The target is a flavodoxin-like domain-containing protein, and the sequence shown may be just one domain of it.

Target sequence: MAKSLIVYFSHSGNTEVIANIINDKVKGDLFKIDTVEVYPTSYSEVVEVAKKEKESNSRPKVTTKVENMSYYNVIYIGFPNWWSTMPMSVFTFLESYDFTDKTVIPFCTHGGGKMGNSQVDIKKLCPKSNVLRGFSISGSSVRASEKEVSIWLQKLGMIP

The starting design is a 66-residue helical minibinder: DEEDRREARELIRLVRRYARRHPEVRRDADDLVRVLERYGARAFALIGDGPPRLEPVREEWERRRR

A model of the two together, with the target as the first chain:
């Protein structure tokens, strides 16, 4: 039986909406990535902080840990597109565990950039896992996405 | 380039028009205009979540671009 963990980073809440819709259908456990240093709420400030993190290839510290990662065989990893990839705190998370032989399923909220390079980056970070084709959706569409999420999960064989 | 600058000017006009009708979002609008002036029309694509109170502007912009 699949044991699913829905991991996500969400700054404005859009990625969290998708994470909840996914979990309503797959009935796993939700896990929010929280960072030690809080991101600003101003859009222009977040743009600059995210840029500096990416350019320096930083690994912002995260506060939360998955206590029993070995229990889960399917890992959803959700994030907003930040500068054409995942927020660097998601890199911190993915580098903290061994995903060998797990199925890893990305999902991304965006403002026009879709997945960017995140699919490639996840494959590099999780080379011994089965990384499936991810789902992307505009942040403006997340609250009307239940059908689109269901179709995607059905195509992956995660729900009937 | 020239197309990106033209698109940025158009989007700035939409943001400012919306803010005139909705004074409560003026600070968010000014913030977004700053990003548009610095990074061009792709501002919404830089961070996956734009300013939430400006979603109607994002929706209008997306309709125009198709």

The site on the target comprises a helix running from Tyr43 to Lys51, a loop bearing Asn81, Trp82 and Trp83, and the glycine-rich stretch Gly111 to Gly113, with Ser12, Asn14, Thr109 and Ser140 nearby. All structures and outcomes here are computed, and none is measured in the laboratory. Each round edits the template, meaning the best binder so far, and is judged against it.

Round 1 makes F44A in the binder's third helix, where Phe44 only grazes target Tyr43 and Gly111. The predicted grip on the target stays about as it was. Alanine grazes the same residues, and binder Leu46 gains packing on target Ser84. The ring appears to contribute little, and the template is unchanged.

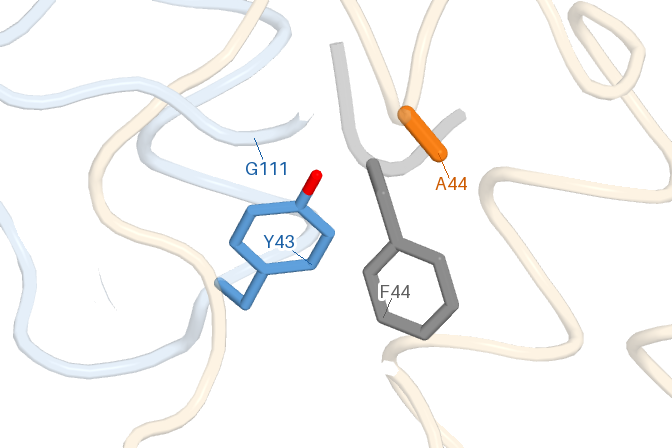
F44A beside target Tyr43 and Gly111, with the old side chain in gray, the new one in orange and target residues in blue. In every panel, a dashed line is a polar contact in that particular model; the text counts only contacts that most of the models share.

Round 2 tests R58K in the fourth helix, where Arg58 rests against target Ser140. In computed binding, the advantage goes to the variant. Lys58 packs on target Gly111 and hydrogen-bonds to its backbone. Glycine leaves the main chain exposed, and a slim lysine may reach it more easily than arginine does. R58K enters the template.

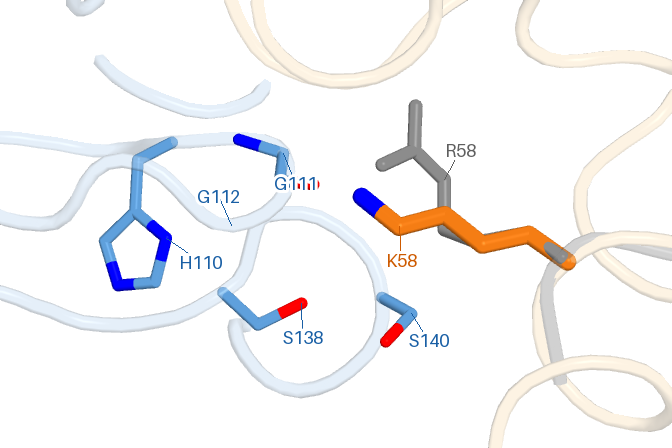
R58K with target His110, Gly111, Gly112 and Ser140.

Round 3 introduces I47F in the loop after the third helix, where Ile47 packs on target Tyr43, Val46, Val47 and Trp82. The variant is predicted to roughly match the template. The ring keeps those partners and also reaches target Ala50 and Trp83, but binder Ala43 loses its backbone hydrogen bond to target Tyr43. Gains and losses may cancel, and the edit is not kept.

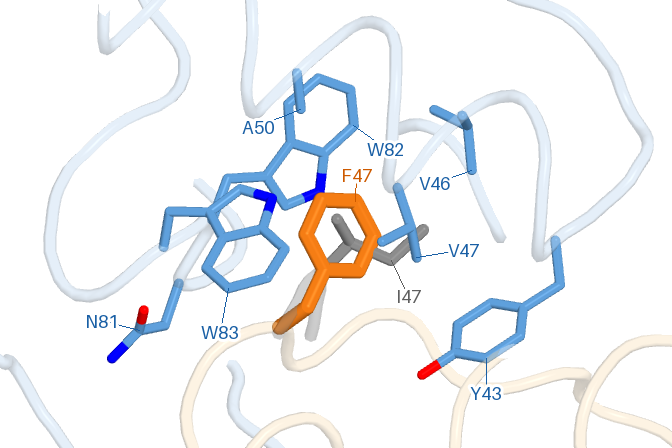
I47F among target Tyr43, Val46, Val47, Ala50, Trp82 and Trp83.

Round 4 combines R34Y/V35I/Y39E/I47V. In the binder's second helix, Arg34 skims target Ser44, Val35 packs on Tyr43, Ser44 and Val47, and Tyr39 lies on Val47 and Trp83 while hydrogen-bonding to Glu48. Ile47 sits as before. This binder is expected to stick far worse than the template. Glu39 forms a salt bridge with target Lys51, but neither Ile35 nor Val47 of the binder packs on target Tyr43. Binder Asp31 also loses its backbone partners, and Arg38 its salt bridge to target Glu48. The new charge pair probably cannot repay so much, though no single edit can be blamed.

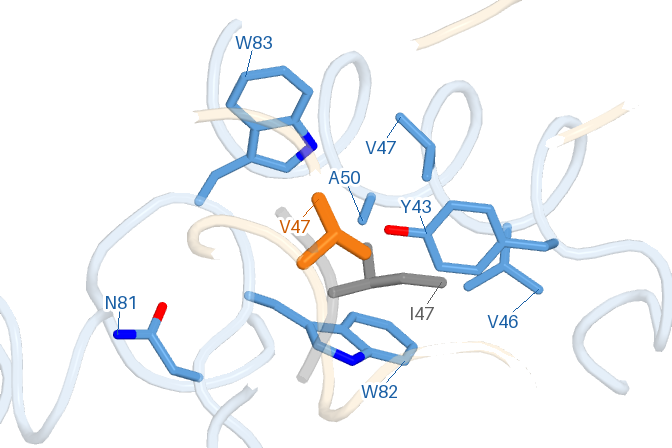
I47V, with target Tyr43, Val46, Val47, Trp82 and Trp83.

Round 5 makes L46V in the third helix, where Leu46 packs on target Trp83 and shares a main-chain hydrogen bond with it. By prediction, the variant may well bind less tightly than the template. Valine retains both interactions, so the contacts do not explain the drop. Its shorter, β-branched side chain may suit the helix or the tryptophan less well.

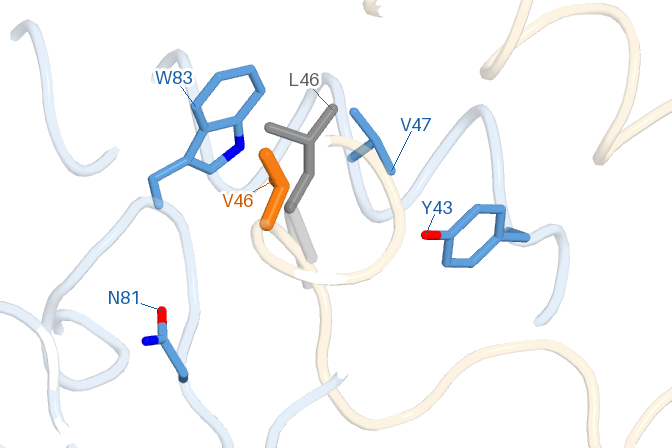
L46V near target Tyr43, Val47, Asn81 and Trp83.

Round 6 brings D31V/V35A/Y39F/G50I. Binder Asp31 hydrogen-bonds to target Ser42, Ser44 and the backbone of Tyr43 and Ser44. Val35 and Tyr39 lie along the same target helix, and Gly50 brushes Tyr43. Relative to the template, predicted affinity falls sharply. The variant cannot be placed on the target with confidence, so its contacts are unknown. Removing hydrogen-bonding groups, trimming a packing residue and stiffening the loop could each contribute.

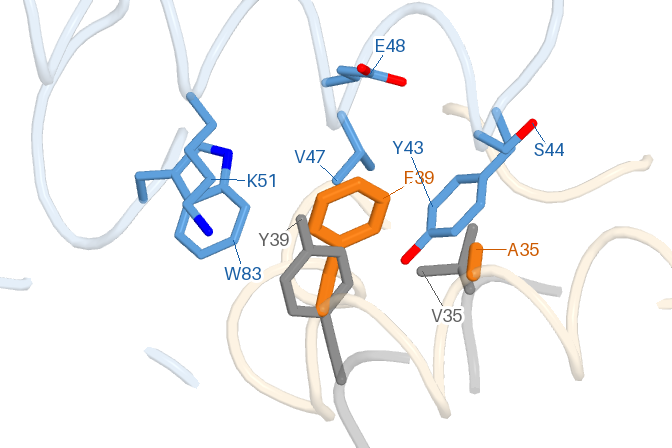
Y39F and V35A, with target Tyr43, Ser44, Val47, Glu48 and Trp83.

Round 7 alters the binder's loop by G48L, at a glycine whose main chain hydrogen-bonds to that of target Asn81. The modelled grip loosens. Leucine keeps that bond and adds packing on target Tyr43, Pro80 and Trp82, but binder Ile47 leaves target Val46 and binder Ala43 loses its bond to Tyr43. The added bulk seems to displace its neighbours, and the loop may need glycine's flexibility.

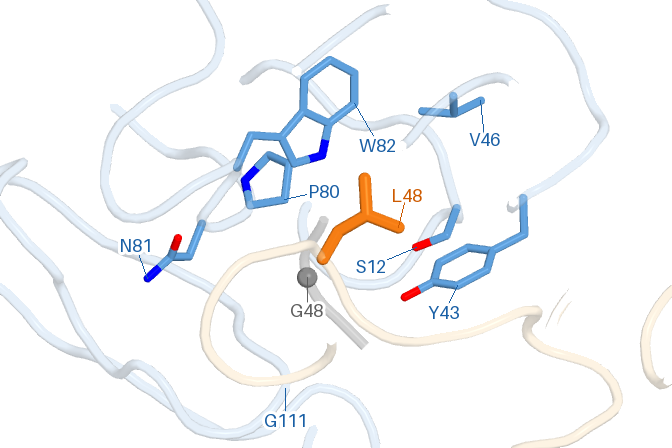
G48L among target Tyr43, Pro80, Asn81 and Trp82.

Round 8 tries L46Y, at the leucine lying against target Trp83. The template has the advantage in predicted binding. Tyr46 preserves the main-chain bond but does not pack on the tryptophan, and binder Ile47 again loses target Val46. Since valine also falls short, the position seems to favor leucine's particular shape over a smaller or a larger one.

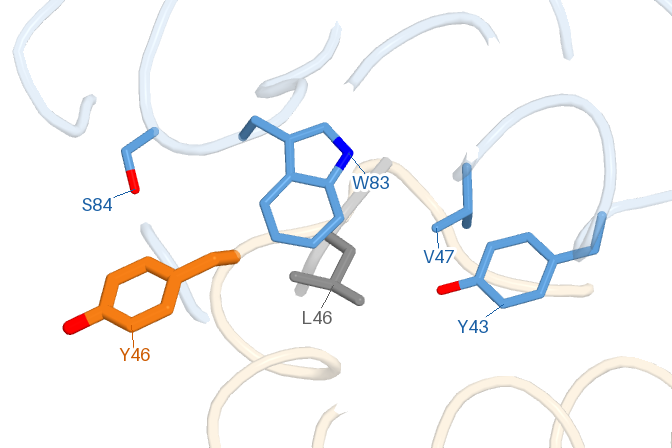
L46Y near target Tyr43, Val47, Trp83 and Ser84.

Round 9 makes A43L in the third helix, where the backbone of binder Ala43 hydrogen-bonds to target Tyr43. The variant is computed to underperform the template. Leucine finds no lasting contact, and the tyrosine bonds to the backbone of binder Ile47 instead. The larger side chain may disturb the local fit while offering nothing in return.

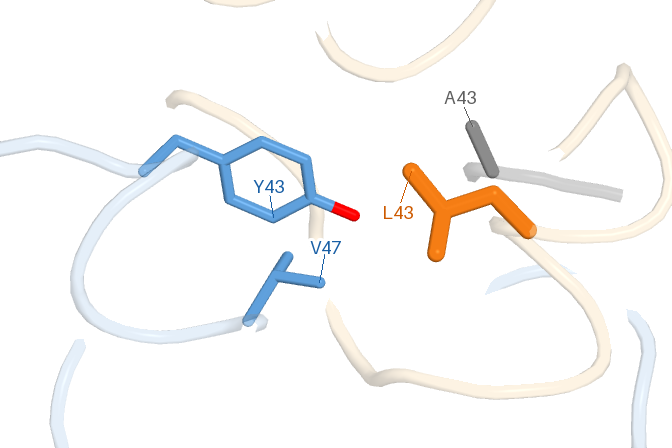
A43L beside target Tyr43 and Val47.

Round 10 joins V15A/D31S/I47F/E55D. Binder Val15, in the first helix, has no regular target contact. Asp31 bonds to the Ser42 to Ser44 segment of the target, Ile47 occupies its hydrophobic patch, and Glu55 leans on target Ser140. This binder is predicted to stick better than the template. Ser31 keeps the aspartate's hydrogen bonds, Phe47 extends to target Ala50 and Trp83, Asp55 stays on Ser140, and Ala15 remains out of contact. Binder Arg34 gains a hydrogen bond to target Ser44, and Leu46 a main-chain bond to Ser84. I47F alone was neutral, so the gain presumably involves the other edits or the combination. All four are carried forward.

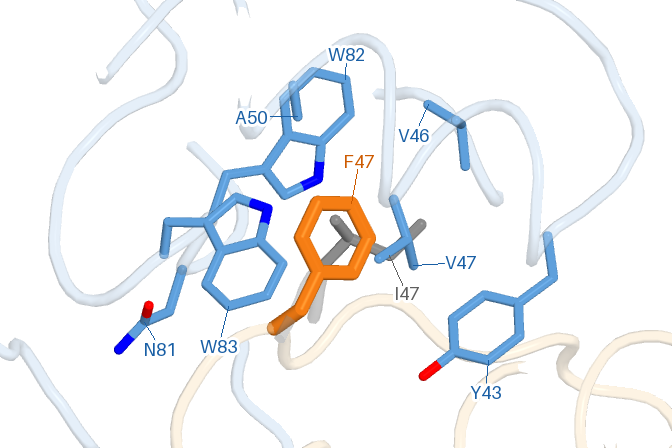
I47F, with target Tyr43, Val46, Val47, Ala50, Trp82 and Trp83.

Round 11 applies R34H/G48S/D55N/K58A. Binder Arg34 bonds to target Ser44, Gly48 to the Asn81 backbone and Lys58 to the Gly111 backbone, while Asp55 touches Ser140. The prediction is that this variant may well bind far less tightly than the template. His34 merely packs on Ser44 and Ala58 no longer reaches the target, whereas Ser48 and Asn55 keep the earlier contacts. Losing the lysine and the loop glycine are plausible causes, but they are not separated here.

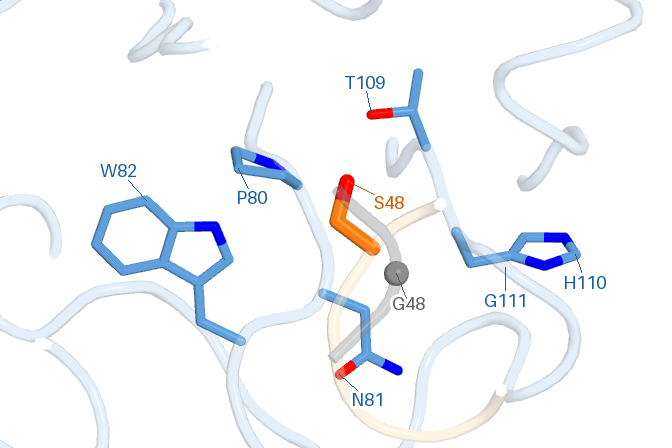
G48S, with target Pro80, Asn81, Trp82 and Gly111.

Round 12 considers V35Y, at the valine seated against target Tyr43, Ser44 and Val47. Computed affinity is greatly lowered relative to the template. Tyr35 still touches Tyr43 and Val47 but leaves Ser44. Binder Ser31 loses its bond to the Ser44 side chain, and Phe47 its packing on Tyr43. The ring is probably too large for this close approach between helices.

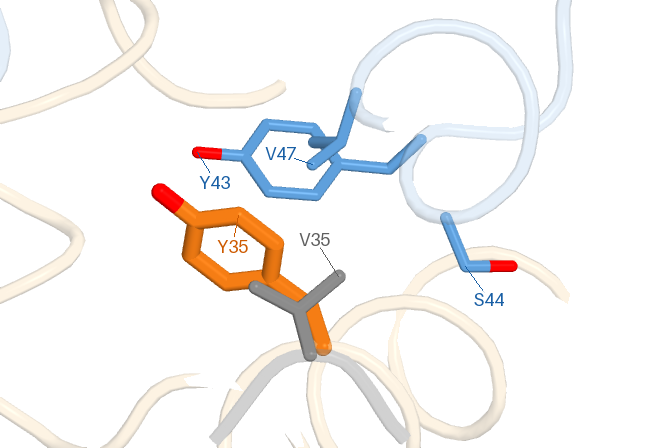
V35Y against target Tyr43, Ser44 and Val47.

Round 13 changes the binder by L32F/F47M/G48H/P51Y. Leu32, Phe47 and Pro51 all pack on target Tyr43, and Gly48 pairs with the Asn81 backbone. The predicted grip is much loosened. His48 hydrogen-bonds to Tyr43 and Tyr51 packs on it, but Phe32 hardly reaches it, and Met47 gives up target Tyr43, Val46, Ala50 and Trp82. Crowding around the tyrosine and a poorly filled patch are likely contributors, although the edits cannot be told apart.

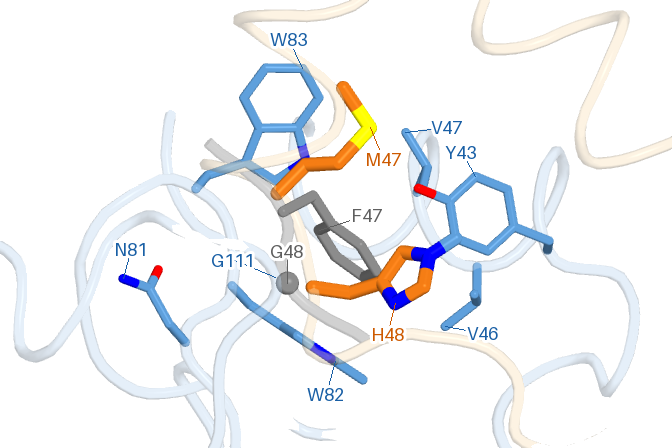
F47M and G48H, with target Tyr43, Val47, Asn81, Trp82 and Trp83.

Round 14 tests L32I in the second helix, where Leu32 packs on target Tyr43. The computed binding comparison favors the template. Isoleucine packs on the same ring, and the contacts offer no explanation. Branching close to the backbone may be less comfortable in this helix.

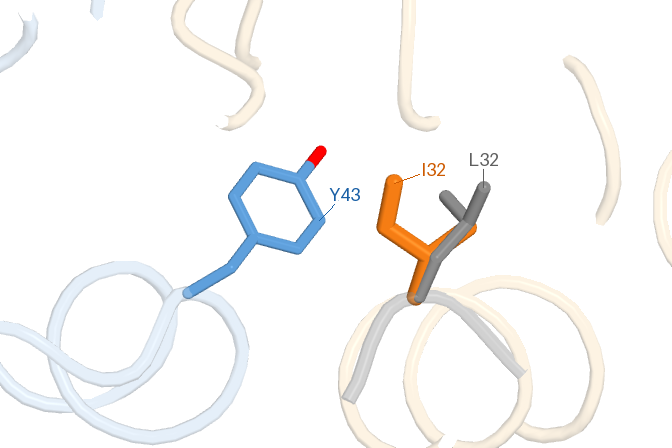
L32I beside target Tyr43.

Round 15 combines R34F/F44A/D55E/E59D. Binder Arg34 bonds to target Ser44, Phe44 skirts Tyr43, Gly111 and Gly112, Asp55 packs on Ser140, and Glu59 just reaches that serine. The variant is predicted to underperform the template by a wide margin. Phe34 packs on Ser44 without bonding, Ala44 stays peripheral, Glu55 and Asp59 both leave Ser140, and Lys58 loses its packing on target Gly111. The fourth helix may be losing its hold, but no edit is isolated.

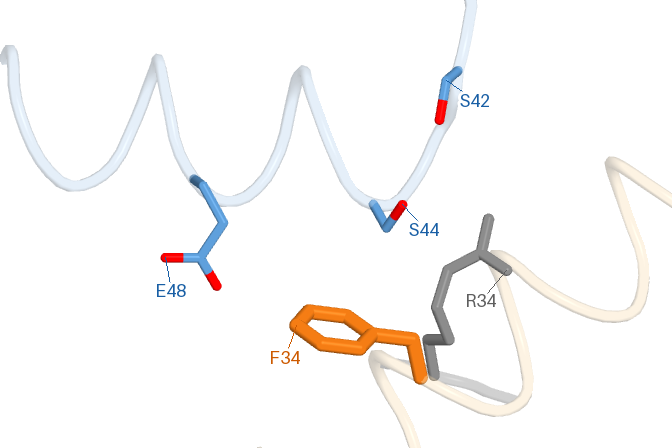
R34F, with target Ser42, Ser44 and Glu48.

Round 16 makes F44N, replacing the ring at the fringe of target Tyr43, Gly111 and Gly112. This binder is expected to stick worse than the template. Asn44 is just as marginal a contact, so the interface gives no clear reason. Asparagine is polar and a poor helix former, which may unsettle the third helix in a way that alanine did not.

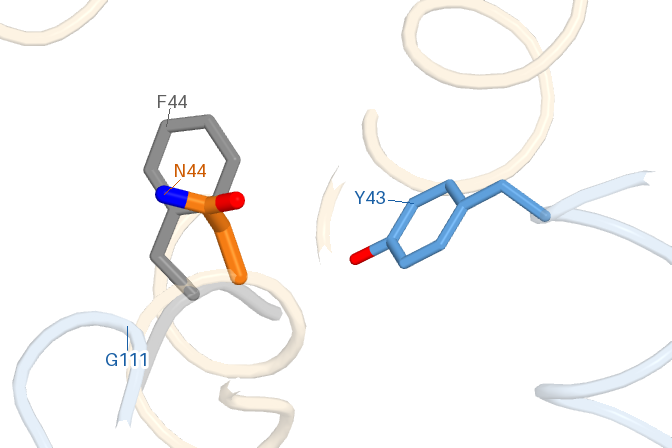
F44N near target Tyr43 and Gly111.

Round 17 tries F44M at the same lightly engaged phenylalanine. According to the prediction, the variant may well bind more tightly than the template. Met44 itself still only grazes the target. Binder Gly48 gains a main-chain bond to target Gly111, and Asp49 exchanges its bond to Trp82 for bonds to Asn14 and Thr109, while Lys58 loses its packing on Gly111. A flexible, helix-friendly side chain may let the loop settle, but similar shifts appear in rounds 12, 13 and 15, so they cannot be the whole explanation. F44M joins the template.

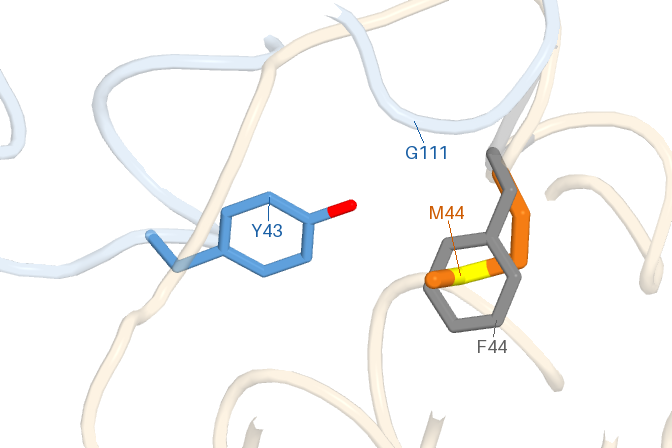
F44M near target Tyr43 and Gly111.

Round 18 considers R34K, at the arginine that hydrogen-bonds to target Ser44. Predicted affinity is neither clearly raised nor lowered. Lysine packs on the serine without the bond, which suggests that the bond is dispensable, at least when a long, positive side chain remains. The template keeps Arg34.

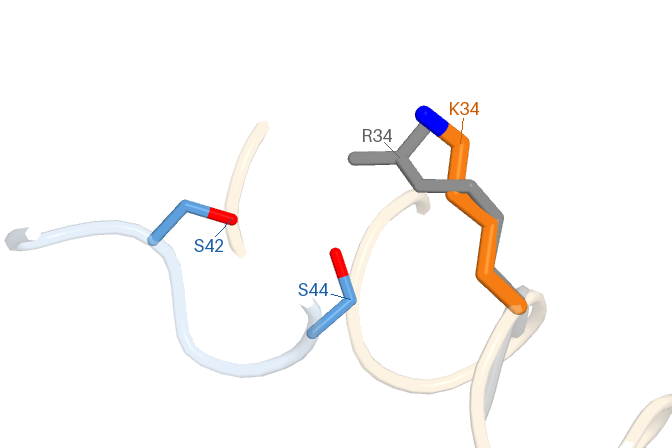
R34K beside target Ser42 and Ser44.

The best design is the template from round 17, carrying V15A/D31S/F44M/I47F/E55D/R58K. It is predicted to bind far better than the starting design, with a confidently modelled interface.

Final sequence: DEEDRREARELIRLARRYARRHPEVRRDADSLVRVLERYGARAMALFGDGPPRLDPVKEEWERRRR

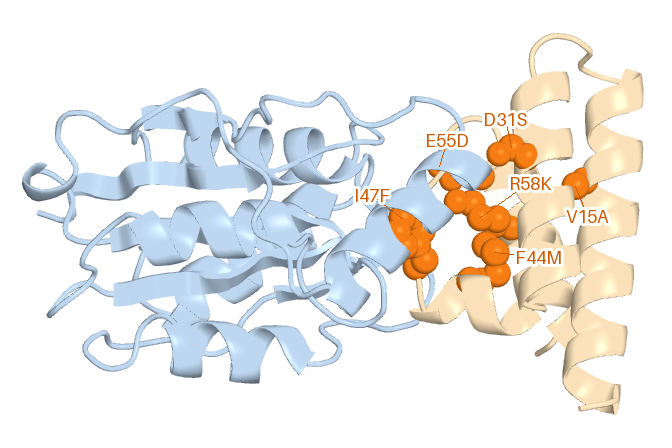
The final complex, with the target in pale blue, the binder in pale orange and side chains that differ from the start as orange spheres.

Against this target, the predictions favor a binder whose second helix lies closely along the Tyr43 helix. That means a small hydrogen-bonding residue at binder position 31, leucine at 32 and compact valine at 35, with Arg38 and Tyr39 engaging target Glu48. Arginine and lysine both serve at 34. The third helix and its loop do best with alanine at 43, leucine at 46 against target Trp83, and phenylalanine or isoleucine at 47 in the patch around target Val47 and Trp82. Glycine at 48 pairs with the target backbone, and Asp49 supplies hydrogen bonds to target Ser12 and Thr109.

At the edge of the interface, the predictions prefer methionine at binder position 44 and lysine over arginine at 58, although that lysine is no longer a prominent contact in the final model. They disfavor added bulk at 35, 43, 46 and 48, β-branched replacements for the leucines at 32 and 46, and asparagine at 44. New contacts are not enough on their own, and several variants that gain them while displacing established ones are predicted to bind worse.